# Nanobody design against a gammaproteobacterial STAS/SEC14 domain protein

The site on this STAS/SEC14 domain-containing protein from Gammaproteobacteria posed a mixed chemical problem. It offered a strand edge with backbone groups available for hydrogen bonding, hydrophobic side chains beside it, and a helical face carrying both acids and bases. All structures and binding outcomes here were computed, and none was measured.

Target sequence: MKGQITITHEGDHIKVLADGEKSYQFAEALWSQVIDECQKNQCFNVLGIATTTVPIETYDALEMADLFERLEIDGQYRIAWVEMNPEAYRTIFFIESVLSNRGLPGRVFLEVEEARNWLLKASHS

Starting nanobody (VHH): QVQLVESGGGLVQPGGSLRLSCAASGFTSSIYYMGWYRQAPGKQRELVARFVEWFLEVYADSVKGRFTISGDNAKNTVYLQMNSLKPEDTAVYYCNAAIRLSGRRNDKEDYWGQGTQVTVSS

Predicted starting complex, target first:
Amino acid sequence: MKGQITITHEGDHIKVLADGEKSYQFAEALWSQVIDECQKNQCFNVLGIATTTVPIETYDALEMADLFERLEIDGQYRIAWVEMNPEAYRTIFFIESVLSNRGLPGRVFLEVEEARNWLLKASHS
Amino acid sequence: QVQLVESGGGLVQPGGSLRLSCAASGFTSSIYYMGWYRQAPGKQRELVARFVEWFLEVYADSVKGRFTISGDNAKNTVYLQMNSLKPEDTAVYYCNAAIRLSGRRNDKEDYWGQGTQVTVSS
């Protein structure tokens, strides 16, 4: 099992490109690294982009909420996650709903530009 | 106590390759991640790559696709294969290891190597 991510601080957000097996182990490592980068840069806007075509399974939603709570990912963070696999949309919608019901951050998108626009529209104007 | 033994580095022409290695010893707990940061003159130290929990590869955008990090868990050693080197890759490369603190499940402490010079010039 292998996972690969790229993390870049782009001034007003942290951009994460993720390519790997959809597992709790991968998610835990990924979000731990992202949170560390947010803290180091004092930047709490996150744009995540999943590049794998493997569908996300619905059982991940409750585990993702538990993970966010354990990592203390709260309303300080503004997170946009892009899932480019359209077959994953129903799972993405379910995950977003579970997070929202617990007051946890995270919005899910099918397209990068839509996600970026949402993430940054509350910026300094 | 904790020792990070670095090897590799040197002078290479643009487009060339180098391979760094770093072996960790002198601890009883487990490694959370190992990797490299680099620092060029007049610049801040920046992340190059990490190998997290012996499976997750993390890269800075500037090196993605050119550098590959890997590791041998049995030897507590990580390797950085650096291909298609550019003059802007010139820096001192520091091995870094995050080692879990005993008695605290999620706590870790970072350790640093002495640094290895990599120079890319024509």
């Amino acid at each position: 099992m292998k996972g690969q991510i790229t993390i870049t601080h782009e001034g007003d957000h942290i951009k994460v490109l993720a390519d790997g097996e959809k597992s709790y182990q991968f998610a835990e490592a990924l979000w731990s690294q992202v949170i560390d980068e947010c803290q180091k840069n004092q930047c709490f806007n996150v744009l995540g982009i999943a590049t794998t075509t493997v569908p996300i399974e619905t059982y991940d939603a409750l585990e993702m909420a538990d993970l966010f709570e354990r990592l203390e990912i709260d309303g300080q963070y503004r997170i946009a996650w892009v899932e480019m696999n359209p077959e994953a949309y129903r799972t993405i919608f379910f995950i977003e709903s579970v997070l929202s019901n617990r007051g946890l951050p995270g919005r899910v998108f099918l397209e990068v530009e839509e996600a970026r626009n949402w993430l940054l529209k509350a910026s300094h104007s | 106590q904790v020792q990070l033994v670095e090897s590799g580095g040197g002078l290479v022409q643009p487009g060339g390759s180098l391979r760094l290695s770093c072996a960790a010893s002198g601890f009883t707990s487990s490694i959370y991640y190992m990797g490299w940061y680099r620092q060029a003159p007049g610049k801040q130290r920046e992340l190059v790559a990490r190998f997290v929990e012996w499976f997750l590869e993390v890269y800075a955008d500037s090196v993605k696709g050119r550098f590959t990090i890997s590791g041998d868990n049995a030897k507590n050693t990580v390797y950085l294969q650096m291909n298609s080197l550019k003059p802007e890759d010139t820096a001192v490369y520091y091995c870094n290891a995050a080692i879990r603190l005993s008695g605290r499940r999620n706590d870790k402490e970072d350790y640093w190597g002495q640094g290895t010079q990599v120079t890319v010039s024509s």

Residues are numbered sequentially along each chain, without an antibody scheme. The starting binder, the first lead, bound mainly through CDR2, whose Glu57 and Tyr59 paired with the backbone of target Gly3, Ile5 and Ile7. Mutations always refer to the binder.

Candidate 1. Our model estimated that Val58 to Ile with Tyr59 to Arg, both in CDR2, greatly diminished binding. Val58 had rested against target Ile5 and Ile7, while Tyr59 lay against target Gln4 and paired with the strand. The variant could not be placed reliably. Extra bulk or the new charge may have disturbed that pairing, and the starting design remained the lead.

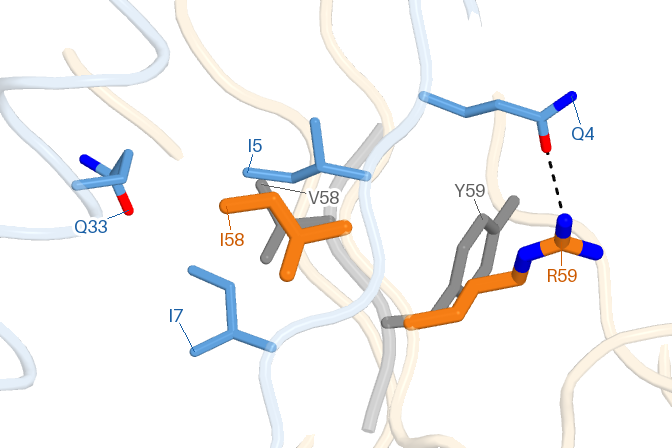
Tyr59 to Arg and Val58 to Ile near target Gln4, Ile5, Ile7 and Gln33, with old side chains gray, new ones orange and target residues blue. These views use one predicted model apiece and draw its polar contacts as dashes; only those that persist from model to model count as bonds in the text.

Candidate 2. Predicted binding strength for the Glu53 to Gly variant in CDR2 was higher than for the current lead. Glu53 had only grazed target Gln25, and glycine made no lasting contact. In CDR3, Arg100 gained a salt bridge to target Glu28, though near the like-charged target Arg70, and Arg105 gained one to target Glu72. Removing an unpaired acid or freeing the loop may have helped. This became the lead.

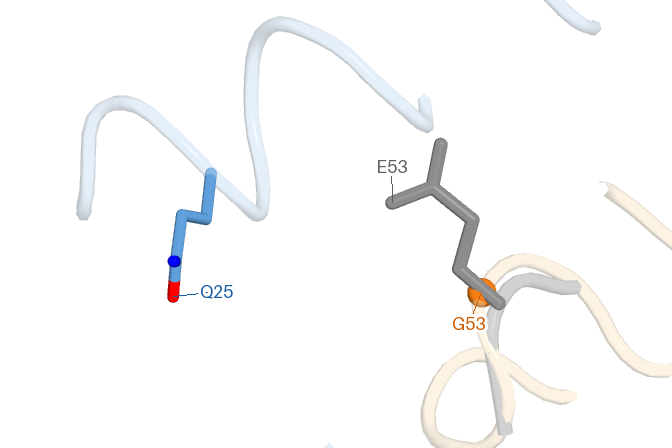
Glu53 to Gly near target Gln25.

Candidate 3. In this model, Leu56 to Tyr with Val58 to Leu appeared to leave the binder much worse at binding the target. Leu56 had nestled among target Gly3, Gln4, Ile5, Phe26 and Ala29, between strand and helix. No dependable pose emerged. Both replacements were larger and may have crowded this seam, so neither could be singled out. Both were dropped.

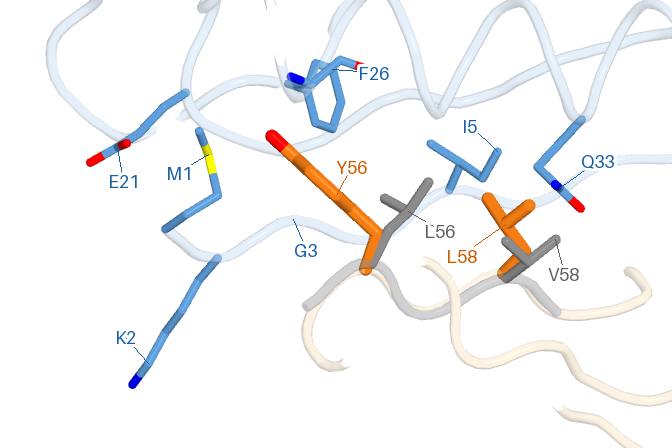
Leu56 to Tyr and Val58 to Leu, laid onto the earlier pose, near target Gly3, Ile5, Phe26 and Gln33.

Candidate 4. The predicted effect on binding of Phe55 to Met in CDR2 with Arg100 to Ile in CDR3 was strongly unfavorable. Phe55 had covered target Met1, Gln25, Phe26 and Ala29, and Arg100 had paired with target Glu28. The model found no convincing placement. Losing the flat ring, the salt bridge or both could explain this, and the lead stood.

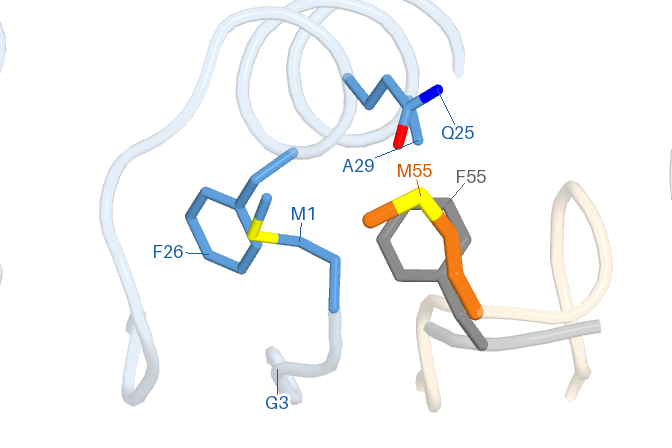
Phe55 to Met near target Met1, Gln25, Phe26 and Ala29.

Candidate 5. With Phe55 to Trp and, in CDR3, Gly103 to Asp, computed binding went up. The larger ring kept all of phenylalanine's partners and also reached target Lys2. Asp103 only brushed target Arg70, where glycine had made a backbone hydrogen bond. Binder Tyr33 and Tyr37 gained hydrogen bonds to target Lys40 and Glu37, respectively. Wider aromatic coverage was a plausible cause, but neither mutation was tested alone. Both entered the lead.

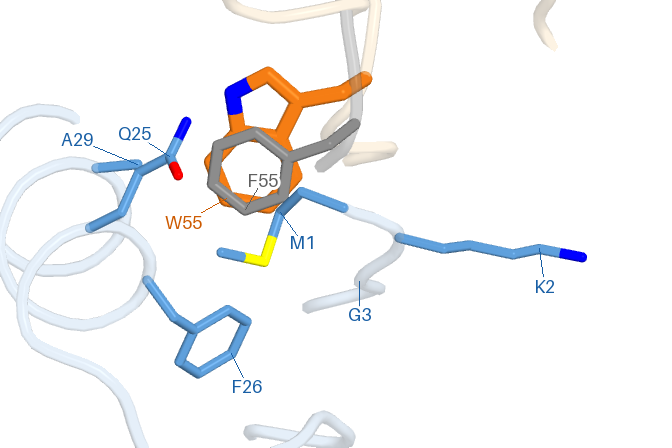
Phe55 to Trp near target Met1, Lys2, Gln25, Phe26 and Ala29.

Candidate 6. Our model estimated that Trp55 to Phe with Asp103 to Pro diminished binding. The smaller ring no longer reached target Lys2, while proline, like aspartate, scarcely met target Arg70. The hydrogen bonds just gained by binder Tyr33 and Tyr37 disappeared. Reduced coverage or a stiffer CDR3 may have been responsible, and the lead was unchanged.

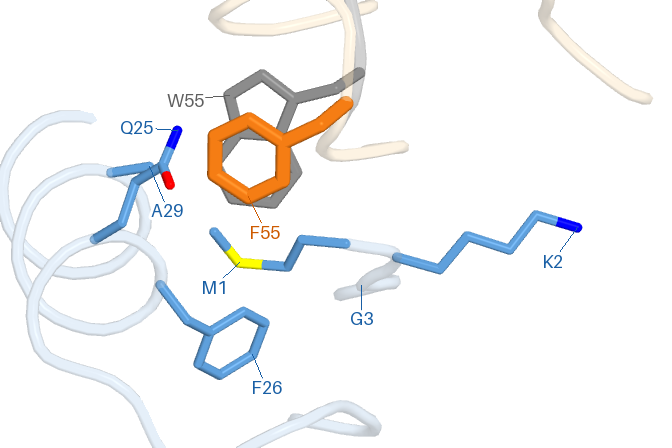
Trp55 to Phe near target Met1, Lys2, Gln25, Phe26 and Ala29.

Candidate 7. Modelled binding strength for the variant with Trp55 to Phe and Glu57 to Thr was lower than for the current lead. Threonine kept the backbone pairing with target Gly3 and Ile5 and added a hydrogen bond to the Gly3 backbone. However, the ring lost target Lys2, and binder Arg50 lost a salt bridge to target Glu37. The extra bond apparently did not compensate, and the pair was set aside.

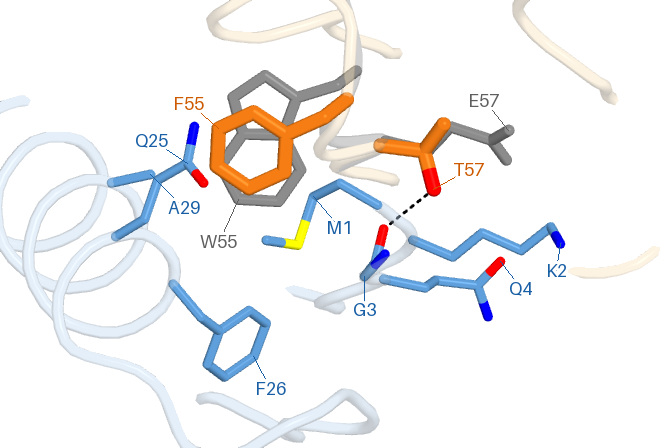
Trp55 to Phe and Glu57 to Thr near target Lys2, Gly3, Gln4 and Phe26.

Candidate 8. In this model, Arg100 to Tyr with Arg105 to Lys appeared to leave the binder far worse at binding the target. In the current lead, Arg100 only skimmed target Glu28 and Ser32, and Arg105 skimmed target Leu71. Neither replacement held a contact. Such light contacts did not explain so large a drop, though lost positive charge near the target's acids might have contributed. Both arginines stayed.

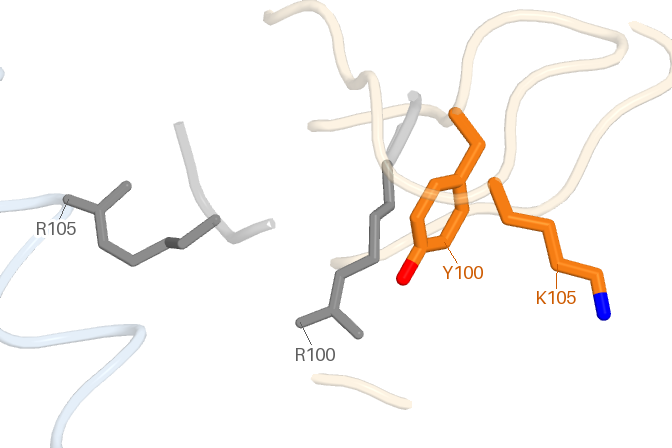
Arg105 to Lys and Arg100 to Tyr, with the old binder laid onto the new pose and no target residue close enough to draw.

Candidate 9. The computed effect on binding of Trp55 to Phe with Glu57 to Gly was strongly unfavorable. The ring lost target Met1 and Phe26, and Gly57 paired with target Ile5 but no longer with Gly3. Glycine is a poor strand former and may have frayed the pairing. The lead was kept.

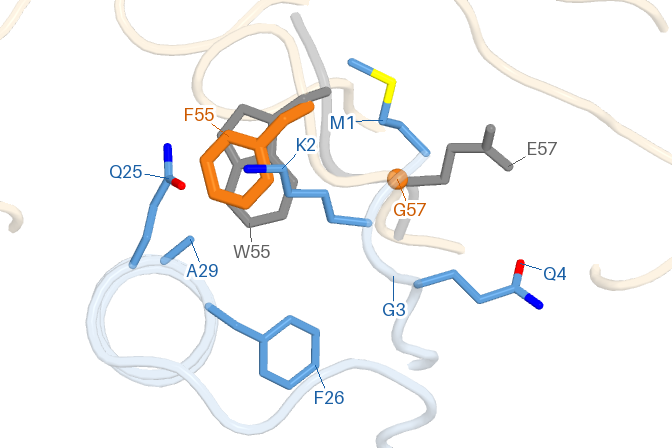
Trp55 to Phe and Glu57 to Gly near target Met1, Gly3, Gln4 and Phe26.

Candidate 10. With Val52 to Pro in CDR2 and Asn96 to Val at the base of CDR3, predicted binding went down sharply. Val52 had leaned on target Gln33, and Asn96 had been at the fringe of target Lys40. No trustworthy pose was found. Proline lacks a backbone NH and may have distorted CDR2, although Val96 could also have contributed. Neither was kept.

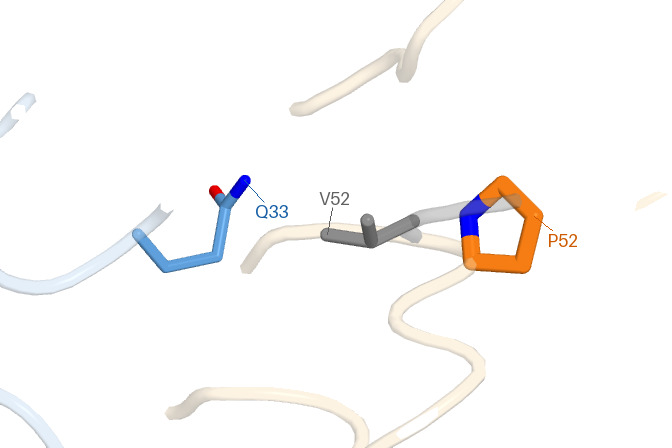
Val52 to Pro, laid onto the earlier pose, near target Gln33.

Candidate 11. Our model estimated that Arg104 to Leu in CDR3 did not appreciably change binding. Both side chains made only glancing contact with target Arg70, suggesting that this position contributed little in this design. The lead retained arginine.

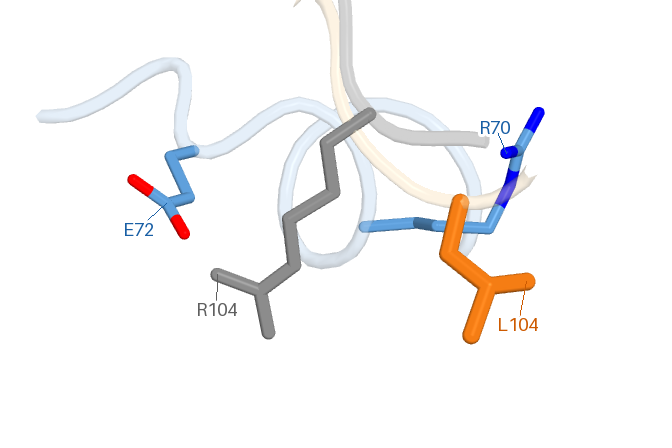
Arg104 to Leu near target Arg70 and Glu72.

Candidate 12. Predicted binding strength for the variant with Trp55 to Gln and Arg105 to Leu was far lower than for the current lead. Leu105 settled against target Glu28, Arg70 and Leu71, more contact than arginine had made. Gln55, however, gave up the ring's whole patch and just grazed target Met1 and Gly3. That loss probably outweighed the new packing, and both mutations were discarded.

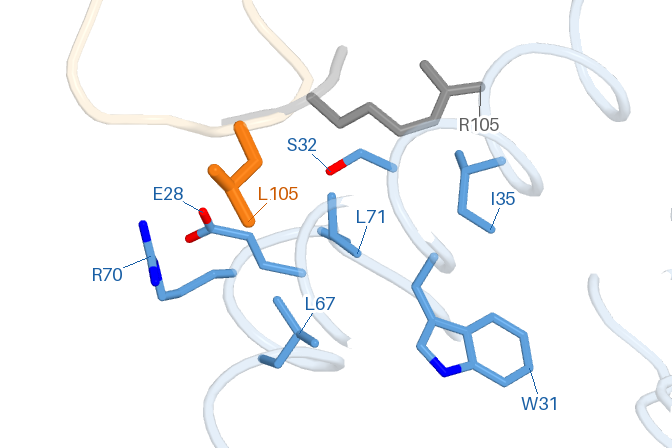
Arg105 to Leu near target Glu28, Trp31, Leu67, Arg70 and Leu71.

Candidate 13. In this model, Trp55 to Phe with Glu57 to Arg appeared to leave the binder worse at binding the target. The ring lost target Met1 and Lys2, and binder Tyr33 and Tyr37 lost hydrogen bonds. Arg57 preserved both backbone pairings despite the reversed charge, suggesting that pairing there did not need an acid. The lead stood.

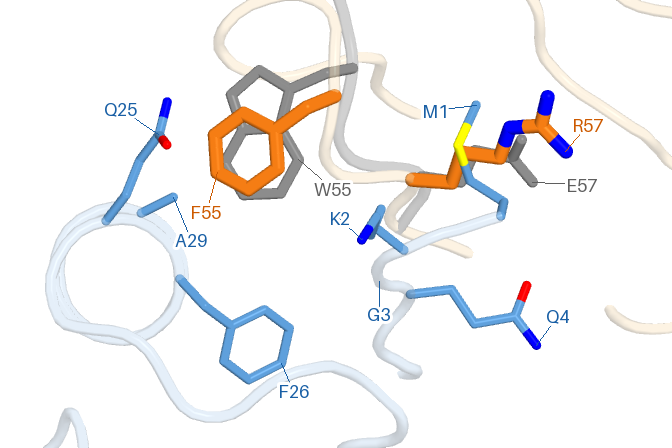
Trp55 to Phe and Glu57 to Arg near target Met1, Lys2, Gly3 and Gln4.

Candidate 14. The modelled effect on binding of Tyr32 to Ala in CDR1 with Trp55 to Phe was strongly unfavorable. Tyr32 had lightly touched target Ala29, Ser32 and Gln33, whereas alanine held no contact, and Phe55 again missed target Lys2. The drop exceeded that of several other Phe55 variants, hinting that Tyr32 supported the binder's loops. Neither mutation was adopted.

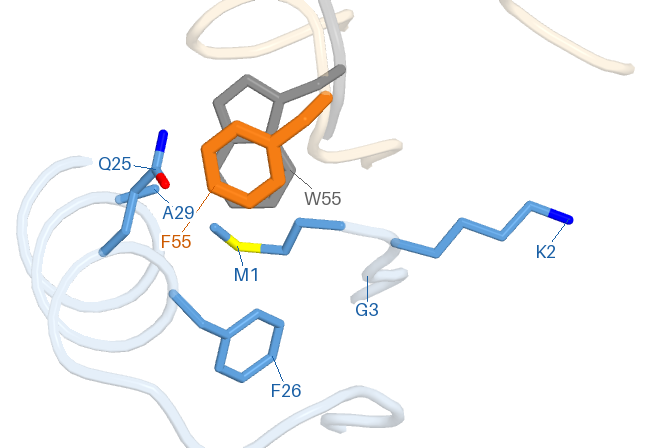
Trp55 to Phe near target Met1, Lys2, Gln25, Phe26 and Ala29.

Candidate 15. With Ser30 to Asp in CDR1 and Ile99 to Thr in CDR3, computed binding went up. Neither position contacted the target steadily before or after. In the framework, Tyr37 gained packing against target Glu37 and Lys40, and Leu47 against target Ile7, while binder Tyr33 and Tyr37 lost hydrogen bonds to target Lys40. The benefit was presumably indirect, and the contacts did not establish its cause. This became the lead.

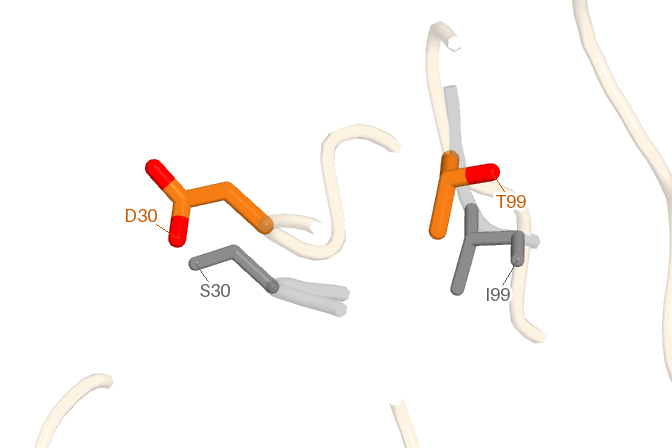
Ser30 to Asp and Ile99 to Thr, with no target residue close enough to draw.

Candidate 16. Our model estimated that Trp55 to Phe with Glu57 to Thr, repeated on the new lead, left binding essentially unchanged. The ring lost target Met1 and Ala29 but kept Lys2, Gln25 and Phe26. Thr57 maintained the strand pairing, and binder Leu56 gained contact with target Leu30. The cost seen in candidate 7 therefore seemed to depend on the rest of the binder. The lead was retained.

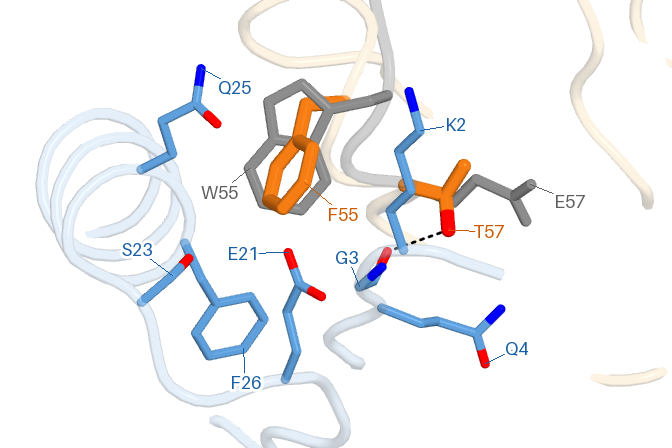
Trp55 to Phe and Glu57 to Thr near target Lys2, Gly3, Gln4, Gln25 and Phe26.

Candidate 15 was the best design overall, with a confidently modelled interface and far stronger predicted binding than the start. It carried Ser30 to Asp, Glu53 to Gly, Phe55 to Trp, Ile99 to Thr and Gly103 to Asp.

Final sequence: QVQLVESGGGLVQPGGSLRLSCAASGFTSDIYYMGWYRQAPGKQRELVARFVGWWLEVYADSVKGRFTISGDNAKNTVYLQMNSLKPEDTAVYYCNAATRLSDRRNDKEDYWGQGTQVTVSS

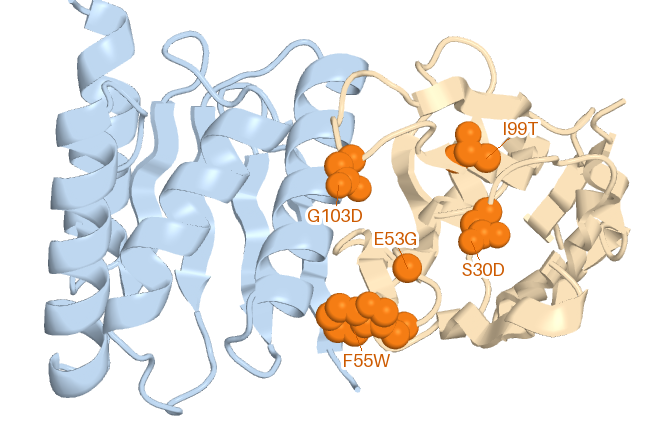
The final complex, with the target pale blue, the binder pale orange and side chains that differ from the start as orange spheres.

The predictions favored a binder that extended the target's strand, with binder residues 57, 59 and 61 pairing to the backbone of target Gly3, Ile5 and Ile7. Beside this, they favored compact hydrophobic residues, Leu56 and Val58, and an aromatic ring at binder position 55 over target Gln25 and Phe26. Tryptophan served there, though phenylalanine with Thr57 matched it in the final background.

Polar and charged side chains suited the helical face and nearby loop. In the final model, binder Arg100 paired with target Glu28, Arg50 and Lys108 with target Asp36, Arg104 with target Glu72, and Asp110 with target Lys40. Several also lay near like charges, and Arg104 had proved replaceable earlier.

The predictions argued against larger residues at binder positions 56 and 58, arginine at 59, a nonaromatic residue at 55, glycine at 57, proline at 52, alanine at 32 and replacing Arg100. Each of these warnings came from paired mutations, so no single one was shown to be the cause.